The binder covers a patch of helices and loops on the acyl carrier protein (ACP) from Micromonospora, where hydrophobic side chains flank an aspartate and a serine. It is a nanobody, and all three of its binding loops, CDR1 to CDR3, reach this surface. Every complex described here is a computed model, and every outcome is a prediction rather than a measurement.

Target sequence: MAEVVTRMAALLARVLEDPALAQEVTADTNLLLDLGIDSLHMITFLLAVEEEFDVEIDFESLDSIHLESVKAFCHFALDGDGR

Starting nanobody: AVQLQASGGGFVQPGGSLRLSCAASGFDFSESDMGWFRQAPGKEREFVSSIMGLINITNYADSVKGRFTISRDNSKNTVYLQMNSLRAEDTATYYCAKLEGAITSADNAYWGQGTQVTVSS

This is the structural model for those sequences.
């Protein structure tokens, strides 16, 4: 989990063009309220996650509850692969 | 030109409900992120709610979660805010916005005229 969150923070920092996010994002960060990510940045981030982790994310199943924390998003996107 | 017309405000007692509407024109509504902000006298505008255009995600400020519901009707180019269980602290001018960046930020938004919501006994 900690390594996965670190990788997610790096992707968010790159997508949002805010390098400080690599150090500020935690497992509890709310992607919607804390980061204010818009729909274009969200799609860009989801595609970056698919590439980084070699997964397919079901965009139609994504809901706000999956975005309330980075931890919740990791479980959704990586299917609890927890590895 | 981007045009946004908010309506549906009024006077209501605490615990009451109102439904705000925002008719939009001059841009591709279905792909646009839309939001509601509010401003009470002497305070800065604050984020209330947003609804994404490219992906079906809604977002709410903590102070309104469970009481307010944002929705959109792309066939009518209209965004709505259903406000339930209203409280005195919800009193403000409510603004509809077309968002051009972070969905909680007003800095790069296009604004319509506001509609007044007053919650008082």
């Amino acid at each position: 989990m900690a390594e996965v969150v670190t990788r997610m923070a790096a992707l968010l920092a790159r997508v949002l063009e805010d390098p400080a996010l690599a150090q500020e994002v935690t497992a509890d960060t709310n992607l919607l309220l804390d980061l204010g990510i818009d729909s274009l940045h969200m799609i860009t981030f989801l595609l970056a996650v698919e590439e980084e982790f070699d997964v397919e994310i079901d965009f139609e199943s994504l809901d706000s509850i999956h975005l309330e924390s980075v931890k919740a998003f990791c479980h959704f996107a990586l299917d609890g692969d927890g590895r | 030109a981007v045009q946004l017309q908010a309506s549906g405000g009024g006077f209501v007692q605490p615990g009451g409900s109102l439904r705000l509407s925002c008719a939009a024109s001059g841009f591709d509504f279905s792909e646009s992120d839309m939001g509601w902000f509010r401003q009470a006298p002497g305070k800065e505008r604050e984020f209330v709610s947003s609804i994404m255009g490219l992906i079906n995600i809604t977002n709410y400020a903590d102070s309104v979660k469970g009481r307010f519901t944002i929705s959109r009707d792309n066939s009518k180019n209209t965004v709505y805010l259903q406000m339930n269980s209203l409280r005195a602290e919800d009193t403000a001018t409510y603004y509809c916005a077309k968002l051009e960046g972070a969905i909680t930020s007003a800095d790069n938004a296009y604004w319509g005229q506001g509609t007044q919501v007053t919650v008082s006994s």

Residues are numbered sequentially along each chain, not by an antibody scheme. Every replacement is in the binder, and each mutant is compared with the working design, the best variant up to that point.

## Mutant 1: L54D and A102G

In the starting design, L54 in CDR2 rests against target S39, L40 and I43, and A102 in CDR3 touches target G36. With L54D and A102G, the mutant scores below the working design and has no reliable modeled placement. A carboxylate probably suits the leucine's largely hydrophobic surroundings poorly, although the more flexible glycine may contribute.

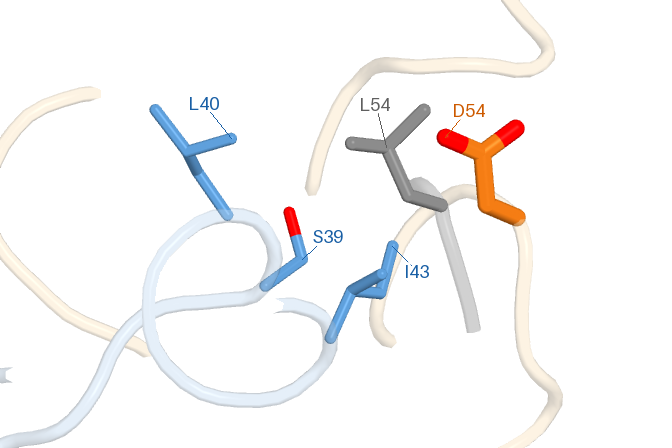
L54D beside target S39, L40 and I43, with the old side chain gray, the new one orange and target residues blue. In every panel, a dashed line is a polar contact in that particular model; a bond that most other predictions lack is treated as absent in the text.

## Mutant 2: D33F

D33F replaces a CDR1 aspartate that hydrogen bonds to target S39, including its backbone, while lying near the like charge of target D38. The mutant scores far below the working design, and its binding geometry is uncertain. Phenylalanine is bulky and cannot form these bonds, which likely outweighs any relief from charge repulsion.

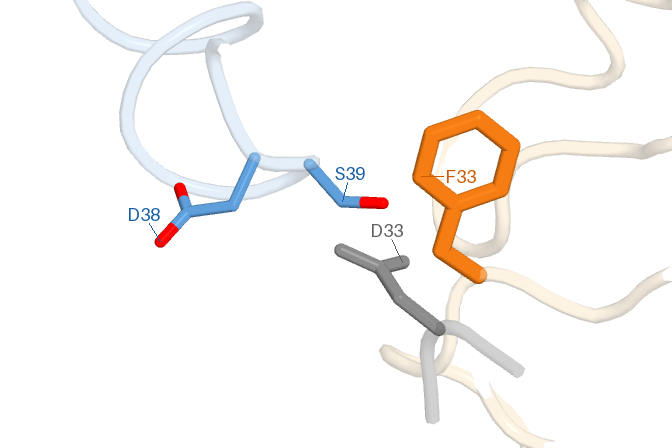
D33F with target D38 and S39.

## Mutant 3: T58F and A102H

T58F enlarges a CDR2 residue that only grazes target L32 and S64, and A102H enlarges the one against target G36. The pair scores about level with the working design and is not kept. F58 remains peripheral, while H102 contacts target L35 and G36 and hydrogen bonds to the L35 backbone. The backbone of binder G101 also bonds to target D38. These added contacts bring no clear predicted benefit.

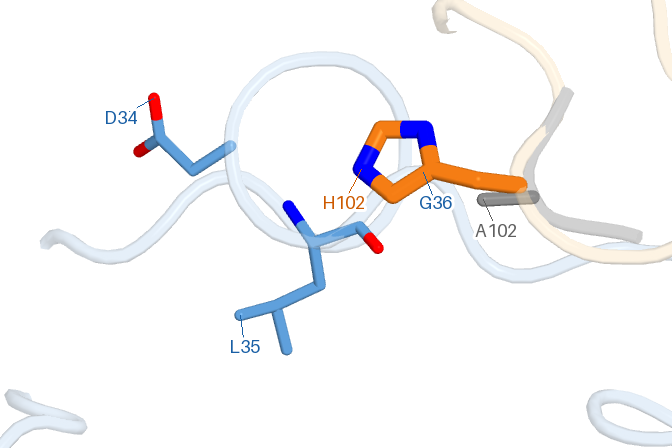
A102H with target D34, L35 and G36.

## Mutant 4: G53E

G53E adds an acidic side chain to a CDR2 glycine in marginal contact with target S39. The result scores below the working design, with no dependable model of the complex. Glutamate may crowd the site, restrict the loop or be repelled by the acidic target.

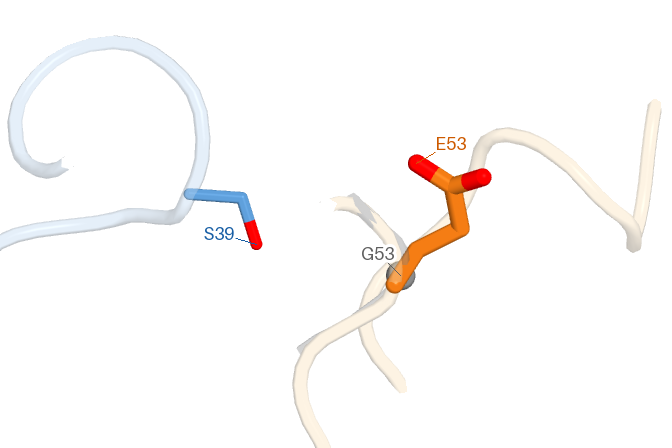
G53E next to target S39.

## Mutant 5: L54I and N59S

L54I reshapes the side chain lying on target S39, L40 and I43, and N59S shortens a CDR2 residue lying on target L32 and L33. The mutant scores roughly the same as the working design, which stays in place. I54 retains only I43, and S59 only L32, suggesting that both positions tolerate some loss of packing.

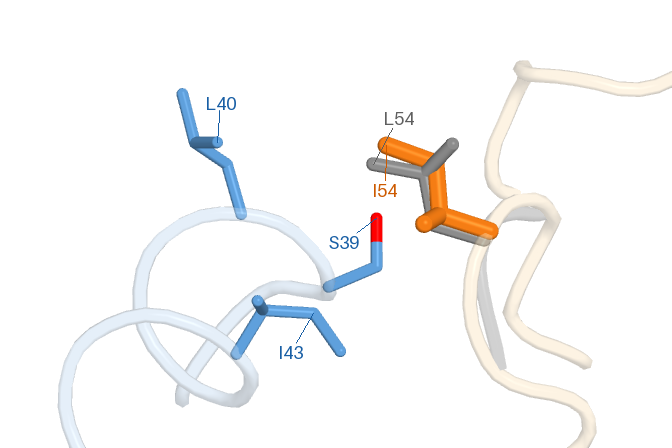
L54I with target S39, L40 and I43.

## Mutant 6: D33A and L54V

D33A removes the carboxylate bonded to target S39, while L54V trims the side chain against target S39, L40 and I43. Together they score below the working design, and the binder cannot be placed with confidence. Lost hydrogen bonds are a plausible cause, but their effect cannot be separated from valine's shorter reach.

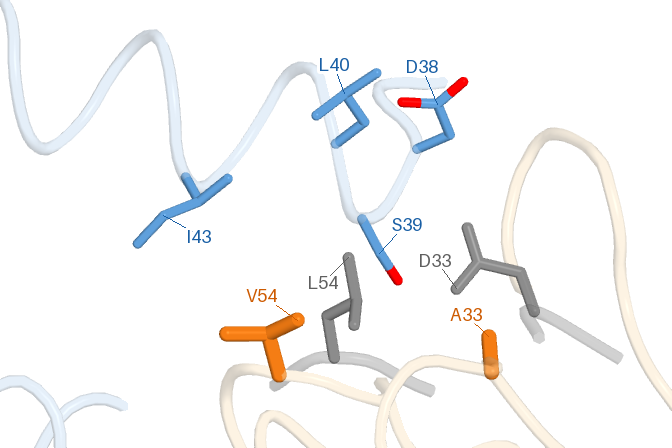
L54V and D33A with target D38, S39, L40 and I43.

## Mutant 7: L54R and I57R

L54R and I57R put arginine at CDR2 positions that contact target S39, L40 and I43, and target L32, L62, D63 and L67, respectively. This combination scores far below the working design and yields no trustworthy complex. Although ACP is acidic overall, these patches are mostly hydrophobic and probably accommodate long, charged side chains poorly.

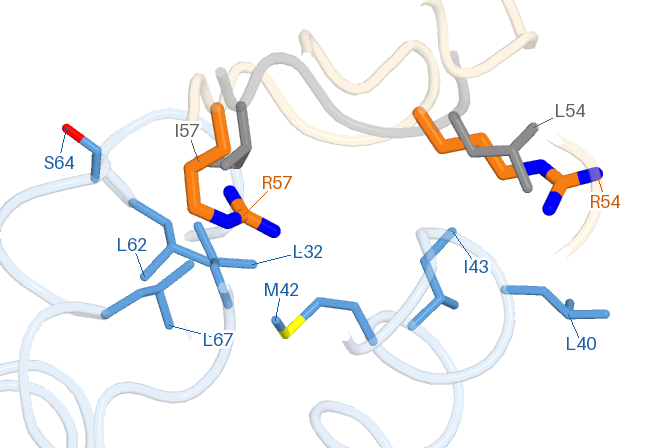
I57R and L54R with target L32, L40, M42, I43, L62, S64 and L67.

## Mutant 8: T58Y and N59M

T58Y alters the residue skimming target L32 and S64, and N59M the one resting on target L32 and L33. Scoring neither clearly above nor below the working design, the mutant is set aside. Y58 only brushes S64, M59 keeps the asparagine's partners, and binder I103 loses its packing against target G36. Position 58 again appears to matter little.

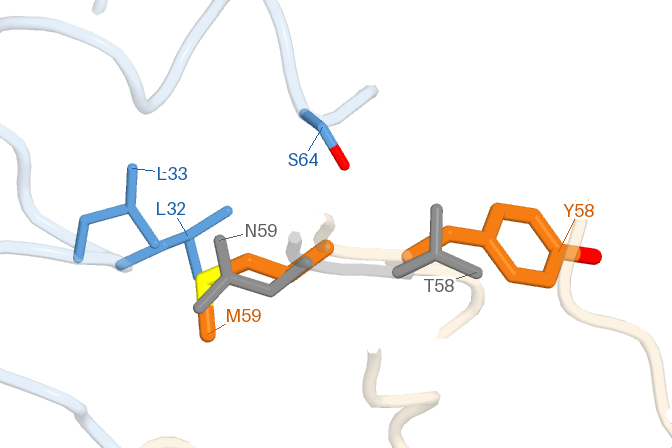
N59M and T58Y with target L32, L33 and S64.

## Mutant 9: I55N and I103S

I55N changes a CDR2 residue in loose contact with target S39, L46, F59 and L62. I103S changes a CDR3 residue that lies against target G36 and D38 and shares a backbone hydrogen bond with G36. The mutant scores far above the working design and takes its place.

N55 hydrogen bonds to the backbone of target F59 and L62, while S103 keeps only the backbone bond. The backbones of binder G53 and L54 now bond to target S39, and binder M52 trades target M42 for I37. Binder L54 loses target L40, and binder A102 loses target G36. The asparagine plausibly anchors CDR2 where isoleucine offered no polar group, though neither replacement is tested alone.

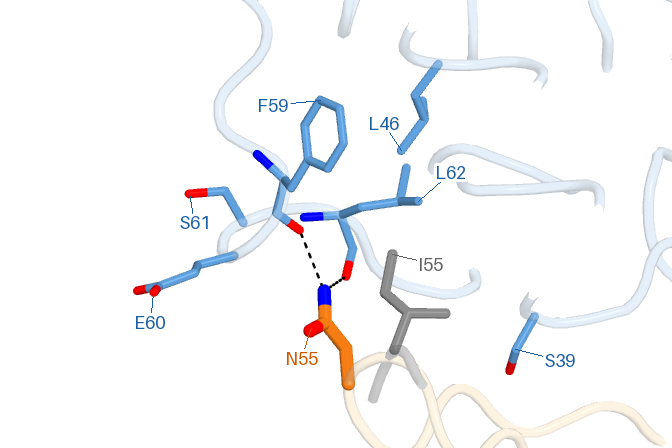
I55N with target S39, L46, F59, E60, S61 and L62.

## Mutant 10: G53N and N59D

G53N affects the glycine now bonded through its backbone to target S39. N59D affects an asparagine that now touches target L32 and bonds to its backbone. The pair scores below the working design. N53 keeps its bond, but D59 sits against L32 and L33 without one. Binder A102 regains target G36, while binder M52 and I57 lose target I37 and L32, respectively. A charge beside leucines is a likely cost, as is giving up the glycine.

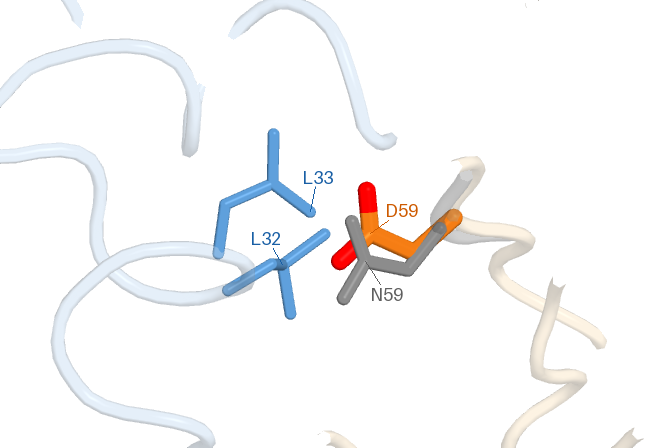
N59D with target L32 and L33.

## Mutant 11: L54F

L54F places a ring where leucine contacts target S39, M42 and I43. It scores on a par with the working design and is not carried forward. F54 preserves those contacts and the backbone bond to S39, and also reaches target L46, F59 and L62. The site seems to have room for a larger hydrophobic residue without rewarding it.

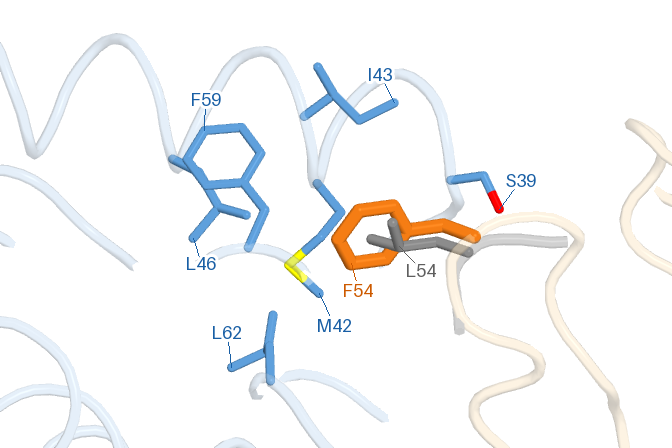
L54F with target S39, M42, I43, L46, F59 and L62.

## Mutant 12: N59V and S103I

N59V removes the amide bonded to the backbone of target L32, and S103I restores isoleucine where serine makes only a backbone bond to target G36. Scoring above the working design, this mutant succeeds it. V59 rests on target L32 and L33, and I103 keeps the bond while covering target L32, G36, I37 and D38. Binder A102 regains G36, whereas binder M52 loses I37 and binder I57 loses L32.

Added hydrophobic packing at either position may explain the gain. The return of isoleucine also suggests that the earlier advance came from I55N.

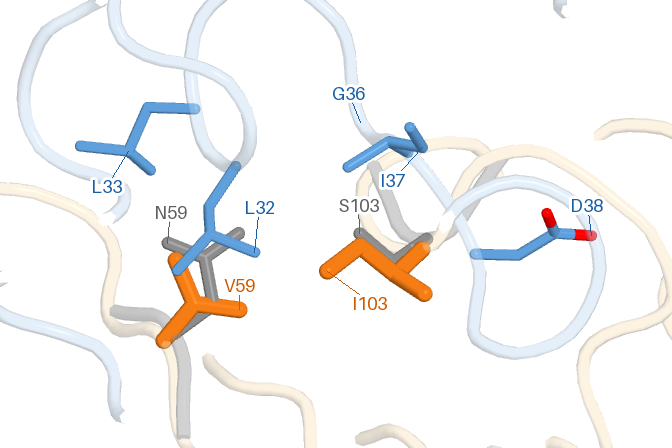
S103I and N59V with target L32, L33, G36, I37 and D38.

## Mutant 13: D33Y and G101Q

D33Y exchanges the aspartate bonded to target S39 for an aromatic residue, and G101Q extends a CDR3 glycine that scarcely meets target D38. The mutant scores far below the working design, and its orientation on the target is unresolved. The resemblance to D33F points to position 33, although glutamine may add to the penalty.

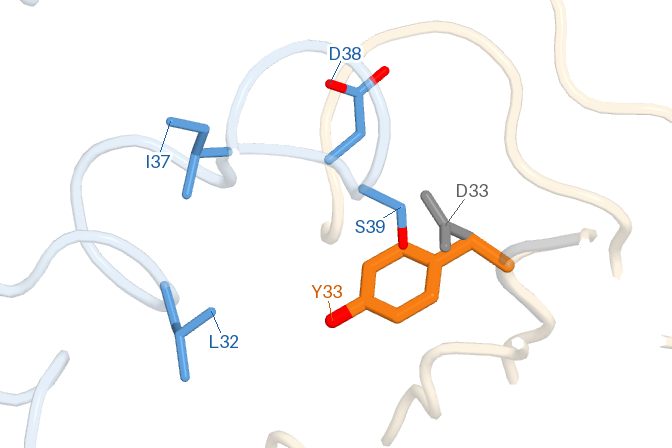
D33Y, with the mutant laid onto the earlier design's pose, beside target L32, I37, D38 and S39.

## Mutant 14: I57T and V59I

I57T puts a smaller, polar residue where isoleucine contacts target L62, D63, S64 and L67, and V59I lengthens the side chain on target L32 and L33. These replacements score far below the working design, leaving no reliable contacts to inspect. Since position 59 accepted methionine earlier, lost hydrophobic packing at position 57 is the likelier cause.

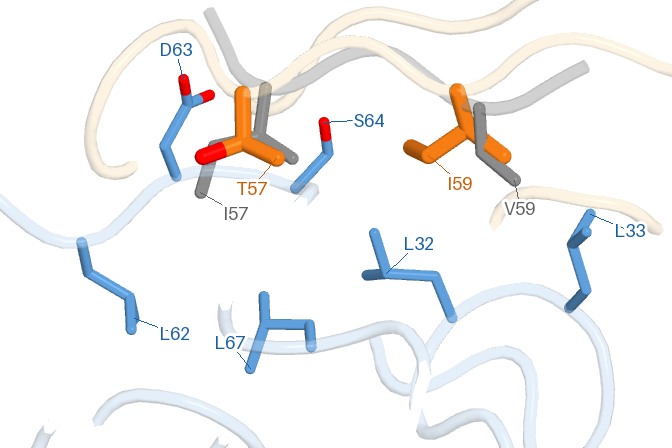
I57T and V59I with target L32, L33, L62, D63, S64 and L67.

## Mutant 15: A102P

A102P replaces the CDR3 alanine that touches target G36. It scores above the working design and is carried forward. P102 touches the same glycine, and binder I103 loses target L32, so the contacts do not explain the gain. Proline may stiffen the loop in a shape suited to the target.

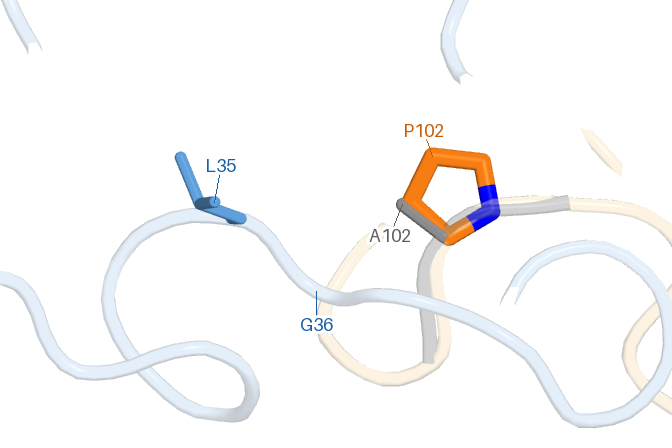
A102P with target L35 and G36.

## Mutant 16: D33N and P102S

D33N neutralizes the aspartate that bonds to target S39 near D38, and P102S removes the proline against target G36. The mutant scores far below the working design, with no convincing bound arrangement. Asparagine is close to aspartate in size, so the carboxylate itself may matter, though a loosened CDR3 could share responsibility.

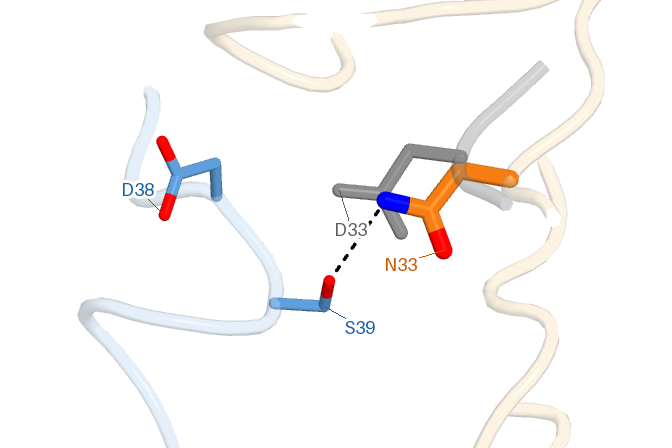
D33N with target D38 and S39.

## The final design and the target's preferences

Mutant 15 is the best of the series. It differs from the start by I55N, N59V and A102P, scores far above it, and has a confidently predicted interface.

Final nanobody: AVQLQASGGGFVQPGGSLRLSCAASGFDFSESDMGWFRQAPGKEREFVSSIMGLNNITVYADSVKGRFTISRDNSKNTVYLQMNSLRAEDTATYYCAKLEGPITSADNAYWGQGTQVTVSS

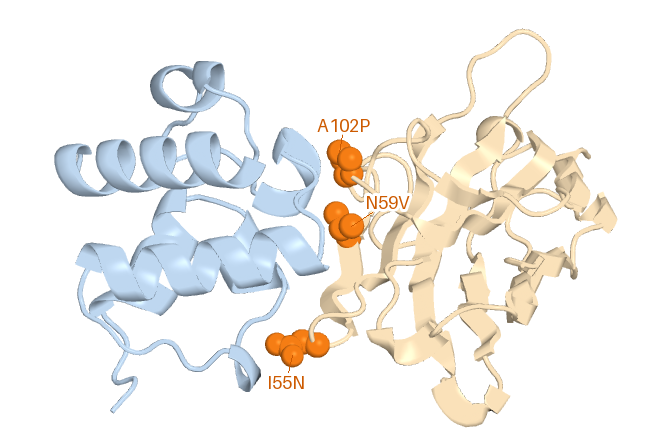
The final complex, with the target pale blue, the binder pale orange and side chains that differ from the start as orange spheres.

The predictions favor a binder that hydrogen bonds to target S39 and to exposed target backbone, with hydrophobic packing around those bonds. Aspartate is preferred at binder position 33 despite nearby target D38, as every mutant that replaces it scores lower. In CDR2, the models favor glycine at 53, leucine or a comparable hydrophobic residue at 54, and asparagine at 55 to reach the backbone of target F59 and L62. Isoleucine at 57 and valine at 59 cover the target's leucines. In CDR3, proline at 102 and isoleucine at 103 suit the target loop around G36.

Extra bulk at binder positions 54 and 58 brings no predicted advantage. The models disfavor charged residues at 53, 54, 57 and 59, and threonine at 57, although most of that evidence comes from paired replacements.